A binding site made of helices offers little free backbone to pair with, because most of its amides and carbonyls are already bonded to each other. A binder has to work largely with side chains, covering greasy surface without stranding the polar groups mixed into it. That is the problem on this DUF2059 domain-containing protein from an unclassified Massilia, and the binder is a nanobody.

The target sequence is: MLREIAIAAVARATSYGITDASAQHLFAGLMMTVSPSFDDHAMVKAYLTNPNVPQAERLSQMIAQLPDQTWEQIVRTKRYDALFELEPGQVGGLS

The starting nanobody is: QVQLQESGGGLVEAGGSLRLSCLGSGLTLSYYKMGWFRQAPGKEREFVASISRDGSSTNYADSVKGRFTISRDNAKNTVYLQMSSLKPEDTAVYYCAGALRNVYVVWGQGTQVTVSS

Co-folded model of the target and the binder:
Amino acid sequence: MLREIAIAAVARATSYGITDASAQHLFAGLMMTVSPSFDDHAMVKAYLTNPNVPQAERLSQMIAQLPDQTWEQIVRTKRYDALFELEPGQVGGLS
Amino acid sequence: QVQLQESGGGLVEAGGSLRLSCLGSGLTLSYYKMGWFRQAPGKEREFVASISRDGSSTNYADSVKGRFTISRDNAKNTVYLQMSSLKPEDTAVYYCAGALRNVYVVWGQGTQVTVSS
């Protein structure tokens, strides 16, 4: 589980262009403490892909600004199968 | 793997002091607002104190103001609760917790504090 989270965190953070080691560690921490699929949320993706913010700072900015309601929603909608996804959201196509 | 680990609990006489510590393991605590909560037998868990990510802002429950001090040392990845002027009603299990804004997302296992008269 922990090793799988670290591998998934590096892969998924890298897919957003987030390559800073400390930022990738934080990504893993959010997967462990909040949700393995926290980055499925559209507002989270907006922060992770923001071209106006240096890649190393995007997660810190998100933590400072994302509202409580969104954090609560992310916690309630966990998807553990997301641990094995290389790019967030690609598995969740229309049924 | 333990993410938050409390220590420093024990038995102390009324009027005494204790310092609780909370160590982050596998987590960088500087990204979280940190808090202490407590739960006495048969009671709901209650808020004790919180401290902002950089340590610049603190909040306290009315019942502990002036007696307890929360602090953090981000370089040591540790949060503290200095408790003084302890009363029997402070007897509880004390929990460290980390929050994103006001949503607490990670909790320690707790440490027992017992205050005897």

Residues are numbered sequentially along each chain, without an antibody numbering scheme. All structures and binding effects here are computed, and would need confirming by experiment. Each candidate makes one edit to the baseline, the best design so far.

We begin in CDR3 with N to Y at position 102. The asparagine rests against target D68 and hydrogen bonds to it through both backbone and side chain. The edit is expected to weaken binding severely. No reliable pose emerges, so I can only infer that a bulky ring cannot reproduce the amide's close polar fit. N102 stays.

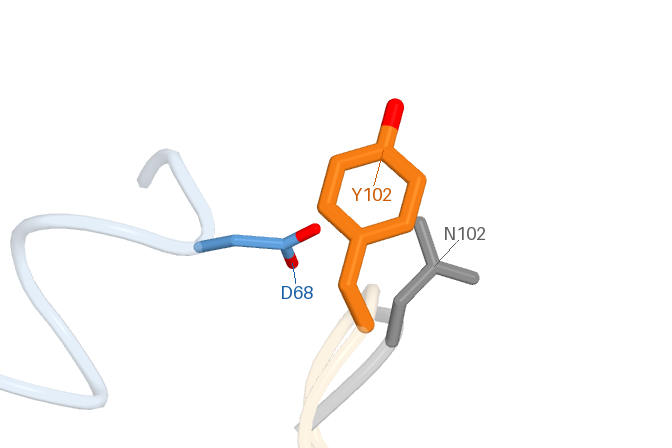
N102Y overlaid on the baseline pose beside target D68, with the old side chain gray, the new one orange and target residues blue. These views use one predicted model apiece and draw its polar contacts as dashes; the text goes by what most predictions agree on, which may be fewer bonds.

In CDR1, take L to F at position 27, where the leucine lies against target G29 and T33. This seems to enhance affinity in the model. The phenylalanine keeps the T33 contact but gives up G29, while binder V2 now reaches target M32. A broad ring may suit this stretch of helix and reseat its neighbors a little. F27 enters the baseline.

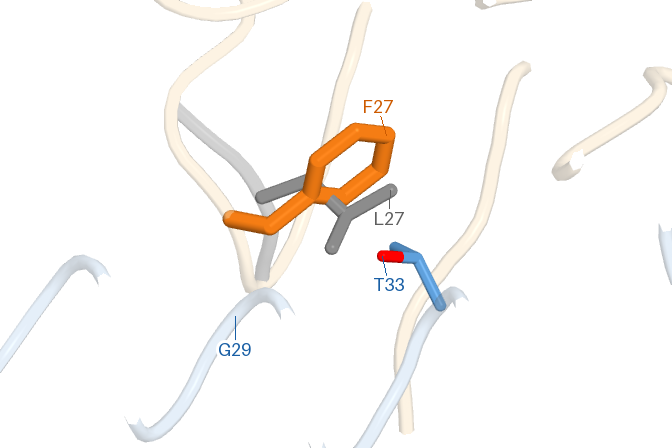
L27F near target G29 and T33, with the old binder overlaid on the new pose.

The next candidate is Y to H at position 32, whose tyrosine both contacts and hydrogen bonds to target T33. With this edit, predicted affinity falls sharply, and the binder has no dependable placement. Histidine is aromatic and can hydrogen bond, but it probably lacks the reach of the tyrosine hydroxyl.

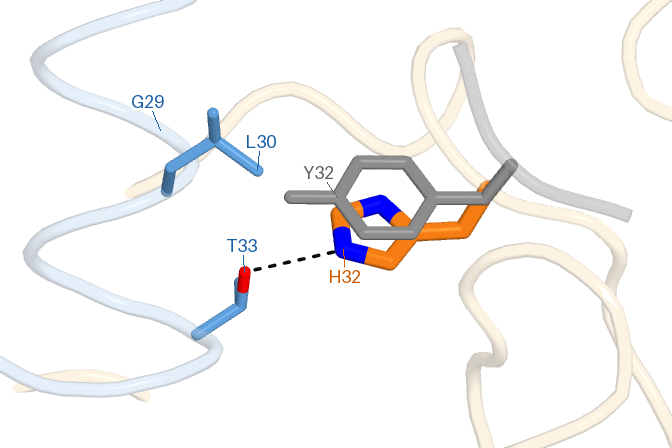
Y32H with target G29, L30 and T33.

Now consider R to K at position 101. The arginine hydrogen bonds to the backbone of target A64 and leans on P67 and D68. The prediction is essentially no change in binding. Lysine preserves the backbone bond and lies against target W71 instead, so the guanidinium itself appears dispensable. The baseline keeps arginine.

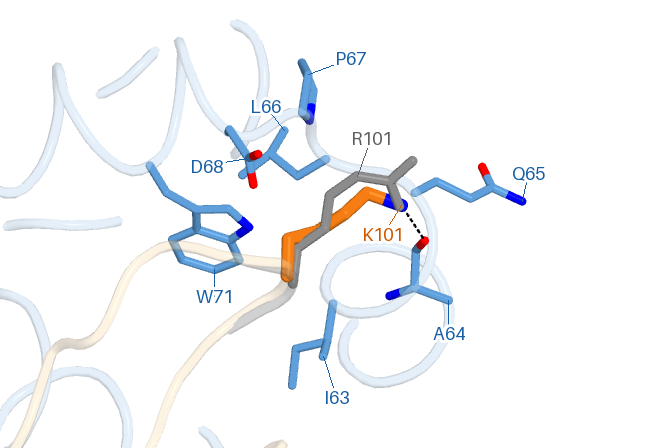
R101K among target residues including A64, P67, D68 and W71.

F to S at position 27 replaces the ring that sits on target T33. This edit is expected to weaken the complex greatly. The model cannot settle on a pose, plausibly because serine is too small and polar to cover what leucine and phenylalanine cover.

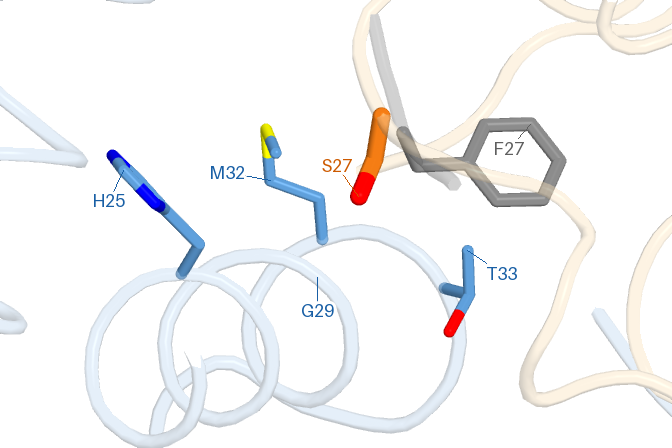
F27S overlaid on the baseline pose, with target H25, G29, M32 and T33.

R to G at position 101 removes the side chain that spans target A64, P67 and D68. Following the edit, the modelled complex is more stable. Glycine only grazes target D68 and W71, while binder R53 comes to rest on target A64. Perhaps a long, flexible side chain costs more to hold here than its contacts repay, or glycine lets the loop bend more comfortably. G101 joins F27 in the baseline.

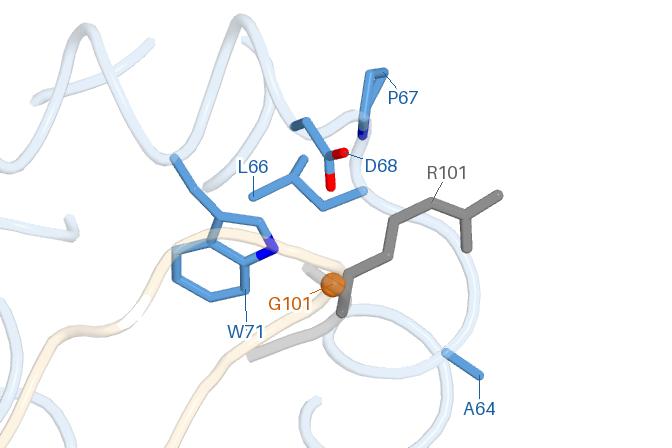
R101G with target A64, L66, P67, D68 and W71.

Y to I at position 32 puts a branched hydrocarbon where the tyrosine bonds to target T33. It is expected to weaken binding drastically, and no trustworthy pose results. Isoleucine offers neither the flat ring nor the hydroxyl, and either loss could matter.

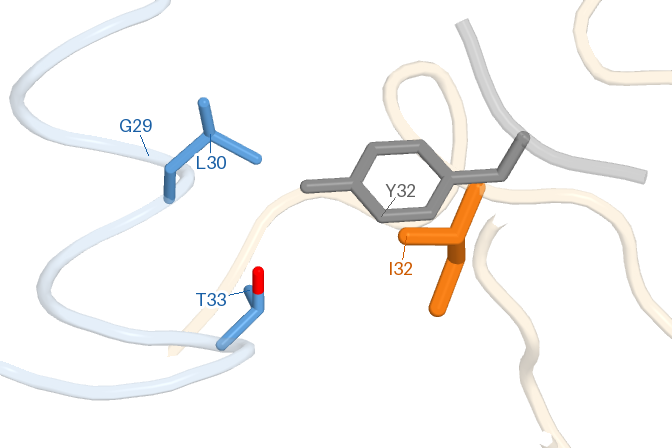
Y32I beside target G29, L30 and T33.

Further along CDR3 is V to Q at position 105, where the valine nestles against target T33 and V34. This seems to diminish predicted affinity greatly, leaving the docking uncertain. My inference is that a longer, polar side chain fits poorly where a compact hydrophobe meets the target's methyl groups.

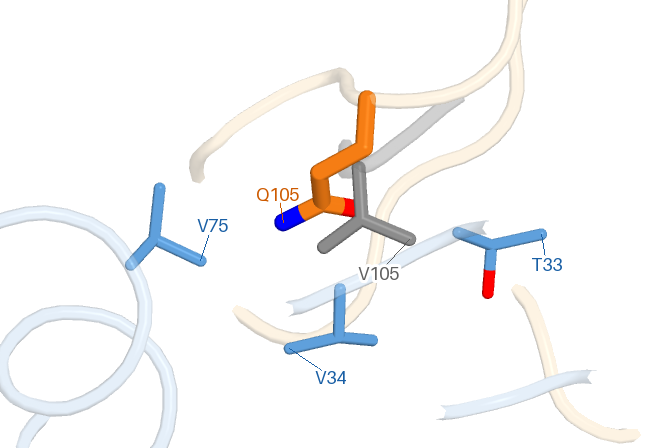
V105Q with target T33, V34 and V75.

L to I at position 100 changes only the branching of a side chain lying on target I63 and W71. With this edit, computed affinity falls. Isoleucine retains those partners and adds target L30, and binder T28 gains a hydrogen bond to target H25, although binder R53 leaves A64. The contacts don't explain the decline; branching next to the backbone may strain the loop. Leucine stays.

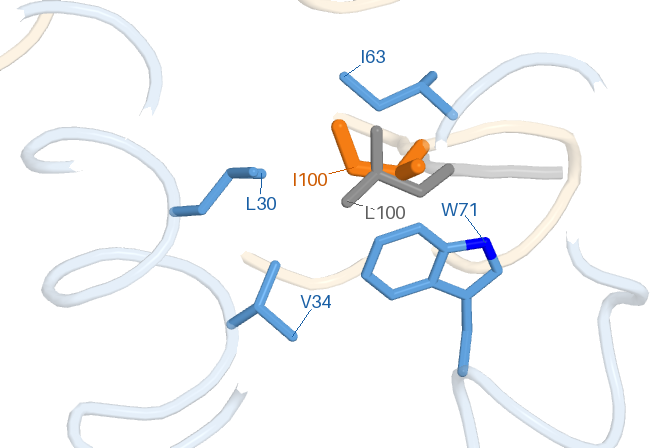
L100I with target L30, V34, I63 and W71.

L to K at position 100 brings a charge to the leucine's place against target I63 and W71. Here the prediction is much reduced binding. The nanobody adopts a different pose, with lysine touching W71 and hydrogen bonding to the backbone of target A64. The ammonium group probably needs a polar partner that the hydrophobic patch cannot supply.

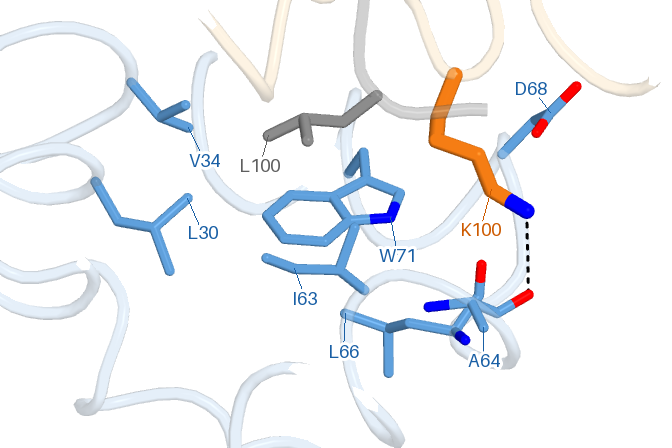
L100K among target residues including I63, A64 and W71.

Then comes G to N at position 101, where the glycine scarcely meets target D68 and W71. The edit is expected to weaken the complex, although asparagine both contacts D68 and hydrogen bonds to it. Arginine, lysine and asparagine all make hydrogen bonds from here, yet none matches glycine, which suggests that room or backbone freedom matters more.

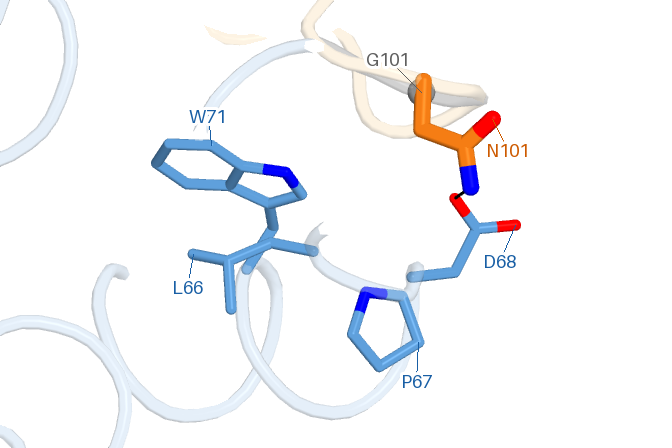
G101N with target L66, P67, D68 and W71.

L to N at position 100 sets an amide of roughly leucine's shape against target I63 and W71. Following this edit, the complex is predicted to be far less stable, with no convincing pose. Similar shape is apparently not enough, presumably because the amide would shed water without finding good partners.

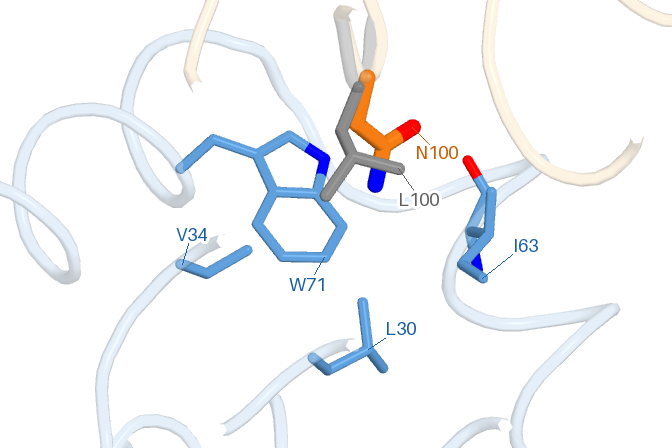
L100N overlaid on the baseline pose, with target L30, V34, I63 and W71.

Back in CDR1, Y to T at position 31 shortens a residue that now touches target L26 and I63. This is expected to weaken binding. Threonine reaches the same residues, but it likely covers less of their hydrophobic surface than a ring does. Y31 remains.

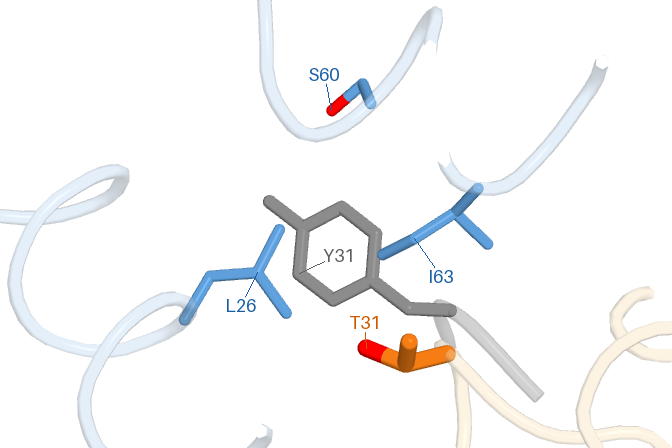
Y31T beside target L26, S60 and I63.

F to N at position 27 exchanges the ring on target T33 for an amide. In the model this seems to diminish affinity severely, and the binder's position is unresolved. Taken with serine, it suggests that this position needs a sizeable nonpolar side chain.

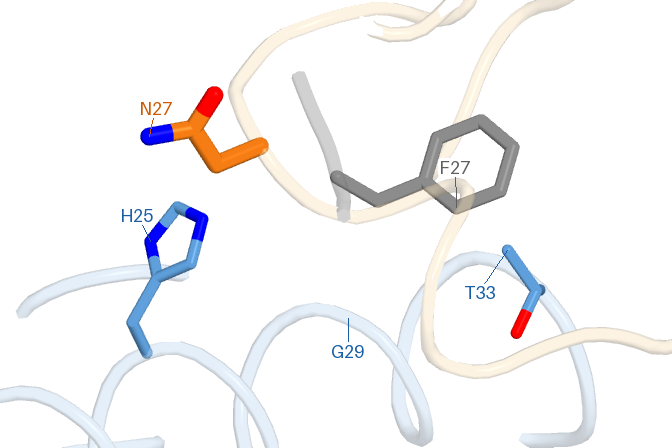
F27N overlaid on the baseline pose, with target H25, G29 and T33.

Y to M at position 32 offers a long, flexible side chain in place of the tyrosine bonded to target T33. With it, predicted affinity falls steeply. Methionine hardly reaches T33 and the pose shifts: binder R53, L100 and N102 lose their packing against target A64, I63 and D68, respectively. The tyrosine may therefore help hold the whole nanobody in register.

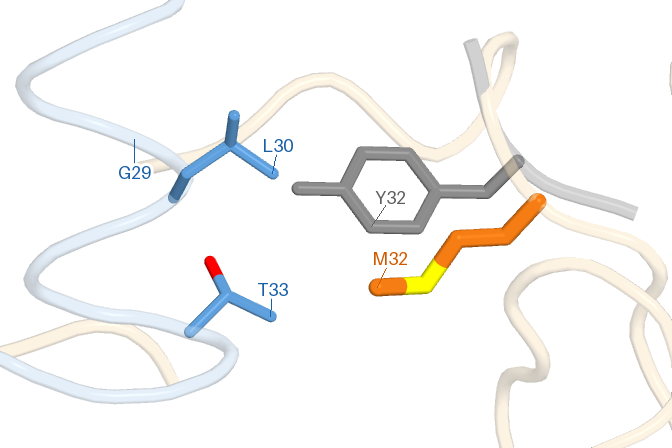
Y32M with target G29, L30 and T33.

Y to E at position 32 presents a carboxylate to target T33, the tyrosine's hydrogen bond partner. The computed result is a large reduction in binding, without a credible pose. Glutamate can accept hydrogen bonds, but burying its charge is probably costly. None of the substitutes tried combines tyrosine's ring, length and hydroxyl.

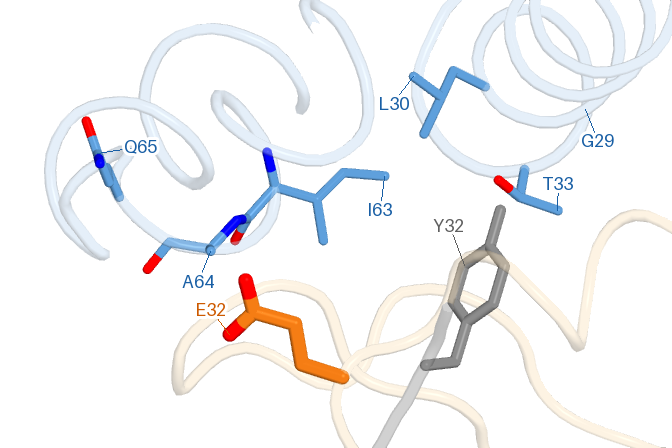
Y32E overlaid on the baseline pose, among target residues including G29, L30 and T33.

G to F at position 26 adds a ring where the glycine only brushes target M32. This edit is expected to strengthen the complex. Phenylalanine lies against target L2 and M32, and binder Q3 gains a hydrogen bond to the M32 backbone. Binder V2 leaves M32 and binder R53 leaves A64, but covering more hydrophobic surface apparently outweighs those losses. F26 enters the baseline.

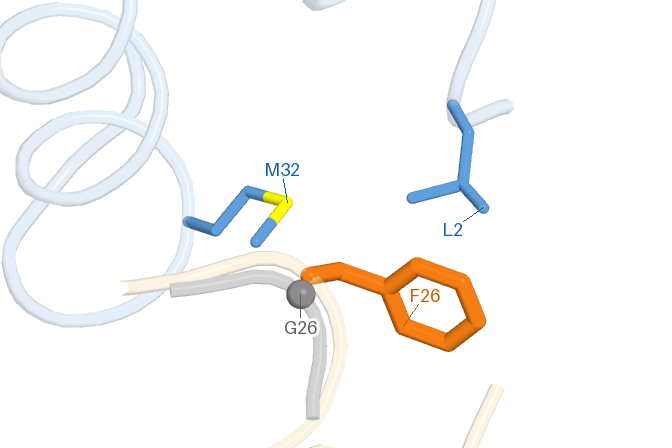
G26F with target L2 and M32.

Y to W at position 31 enlarges the ring that rests on target L26 and I63. Following the edit, the modelled complex is about equally stable. Tryptophan keeps L26 and trades I63 for target S60, so either aromatic seems to give adequate cover. The baseline keeps tyrosine.

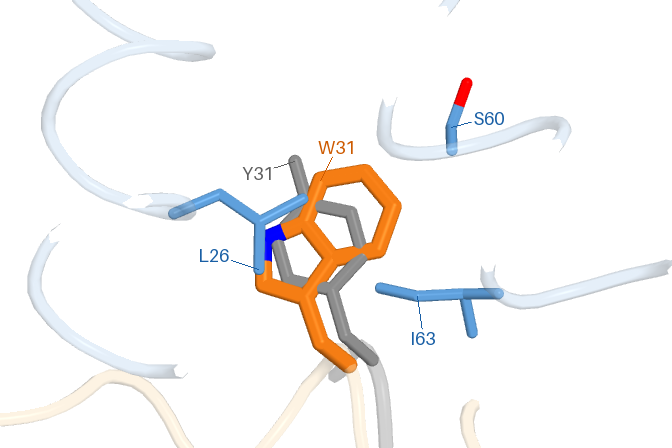
Y31W with target L26, S60 and I63.

F to D at position 26 places an acid where the ring meets target L2 and M32. It is expected to weaken binding. Aspartate makes only glancing contact with target L2, H25 and M32, and, like glycine, probably leaves the hydrophobic patch poorly covered. F26 stays.

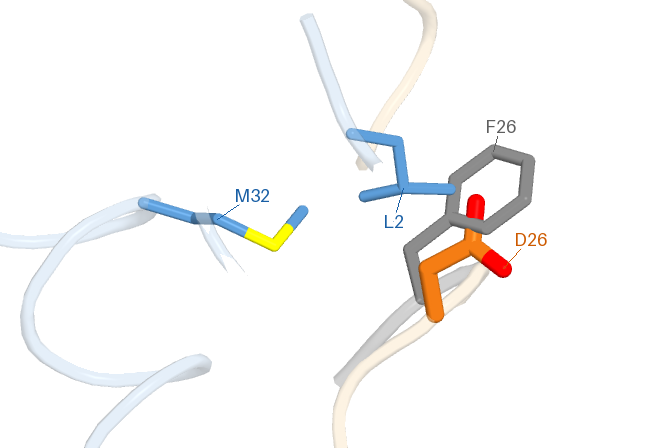
F26D beside target L2 and M32.

The best design overall carries L to F at position 27, R to G at position 101 and G to F at position 26. It is predicted to bind far better than the starting nanobody, and its interface is modelled with confidence.

Its sequence is: QVQLQESGGGLVEAGGSLRLSCLGSFFTLSYYKMGWFRQAPGKEREFVASISRDGSSTNYADSVKGRFTISRDNAKNTVYLQMSSLKPEDTAVYYCAGALGNVYVVWGQGTQVTVSS

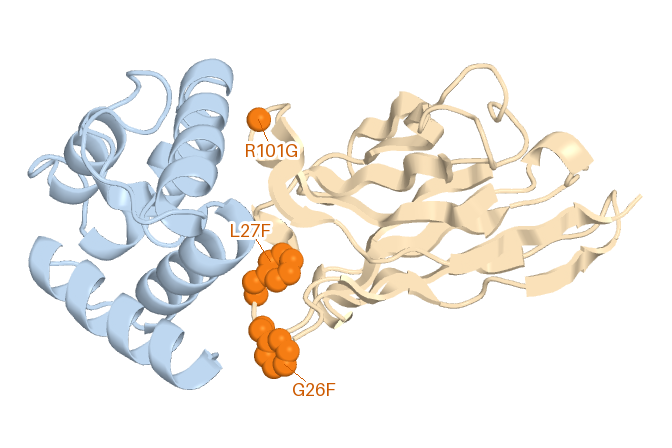
The whole final complex, with the target pale blue, the binder pale orange and the side chains that differ from the start as orange spheres.

The predictions favor a binder that covers this target's hydrophobic surface while keeping particular polar anchors. In CDR1, that means phenylalanine at 26 over target L2 and M32, a large hydrophobe at 27 on target T33, preferably phenylalanine, and an aromatic at 31 on target L26. Position 32 wants tyrosine, hydrogen bonded to T33. In CDR3, they favor leucine at 100 against target I63 and W71, glycine at 101, asparagine at 102 bonded to target D68, and a compact hydrophobe such as valine at 105 on target T33 and V34. Binder Q1, Q3, T28, V103 and V106 also make contact in the final model, but their preferences are untested.

The changes to avoid, on these predictions, are polar or charged replacements for the hydrophobes at binder positions 26, 27, 100 and 105, a small residue at 31, and giving up Y32 or N102. An added hydrogen bond is not enough reason to keep an edit, since candidates that gain one at 100 or 101 are still predicted to bind less well.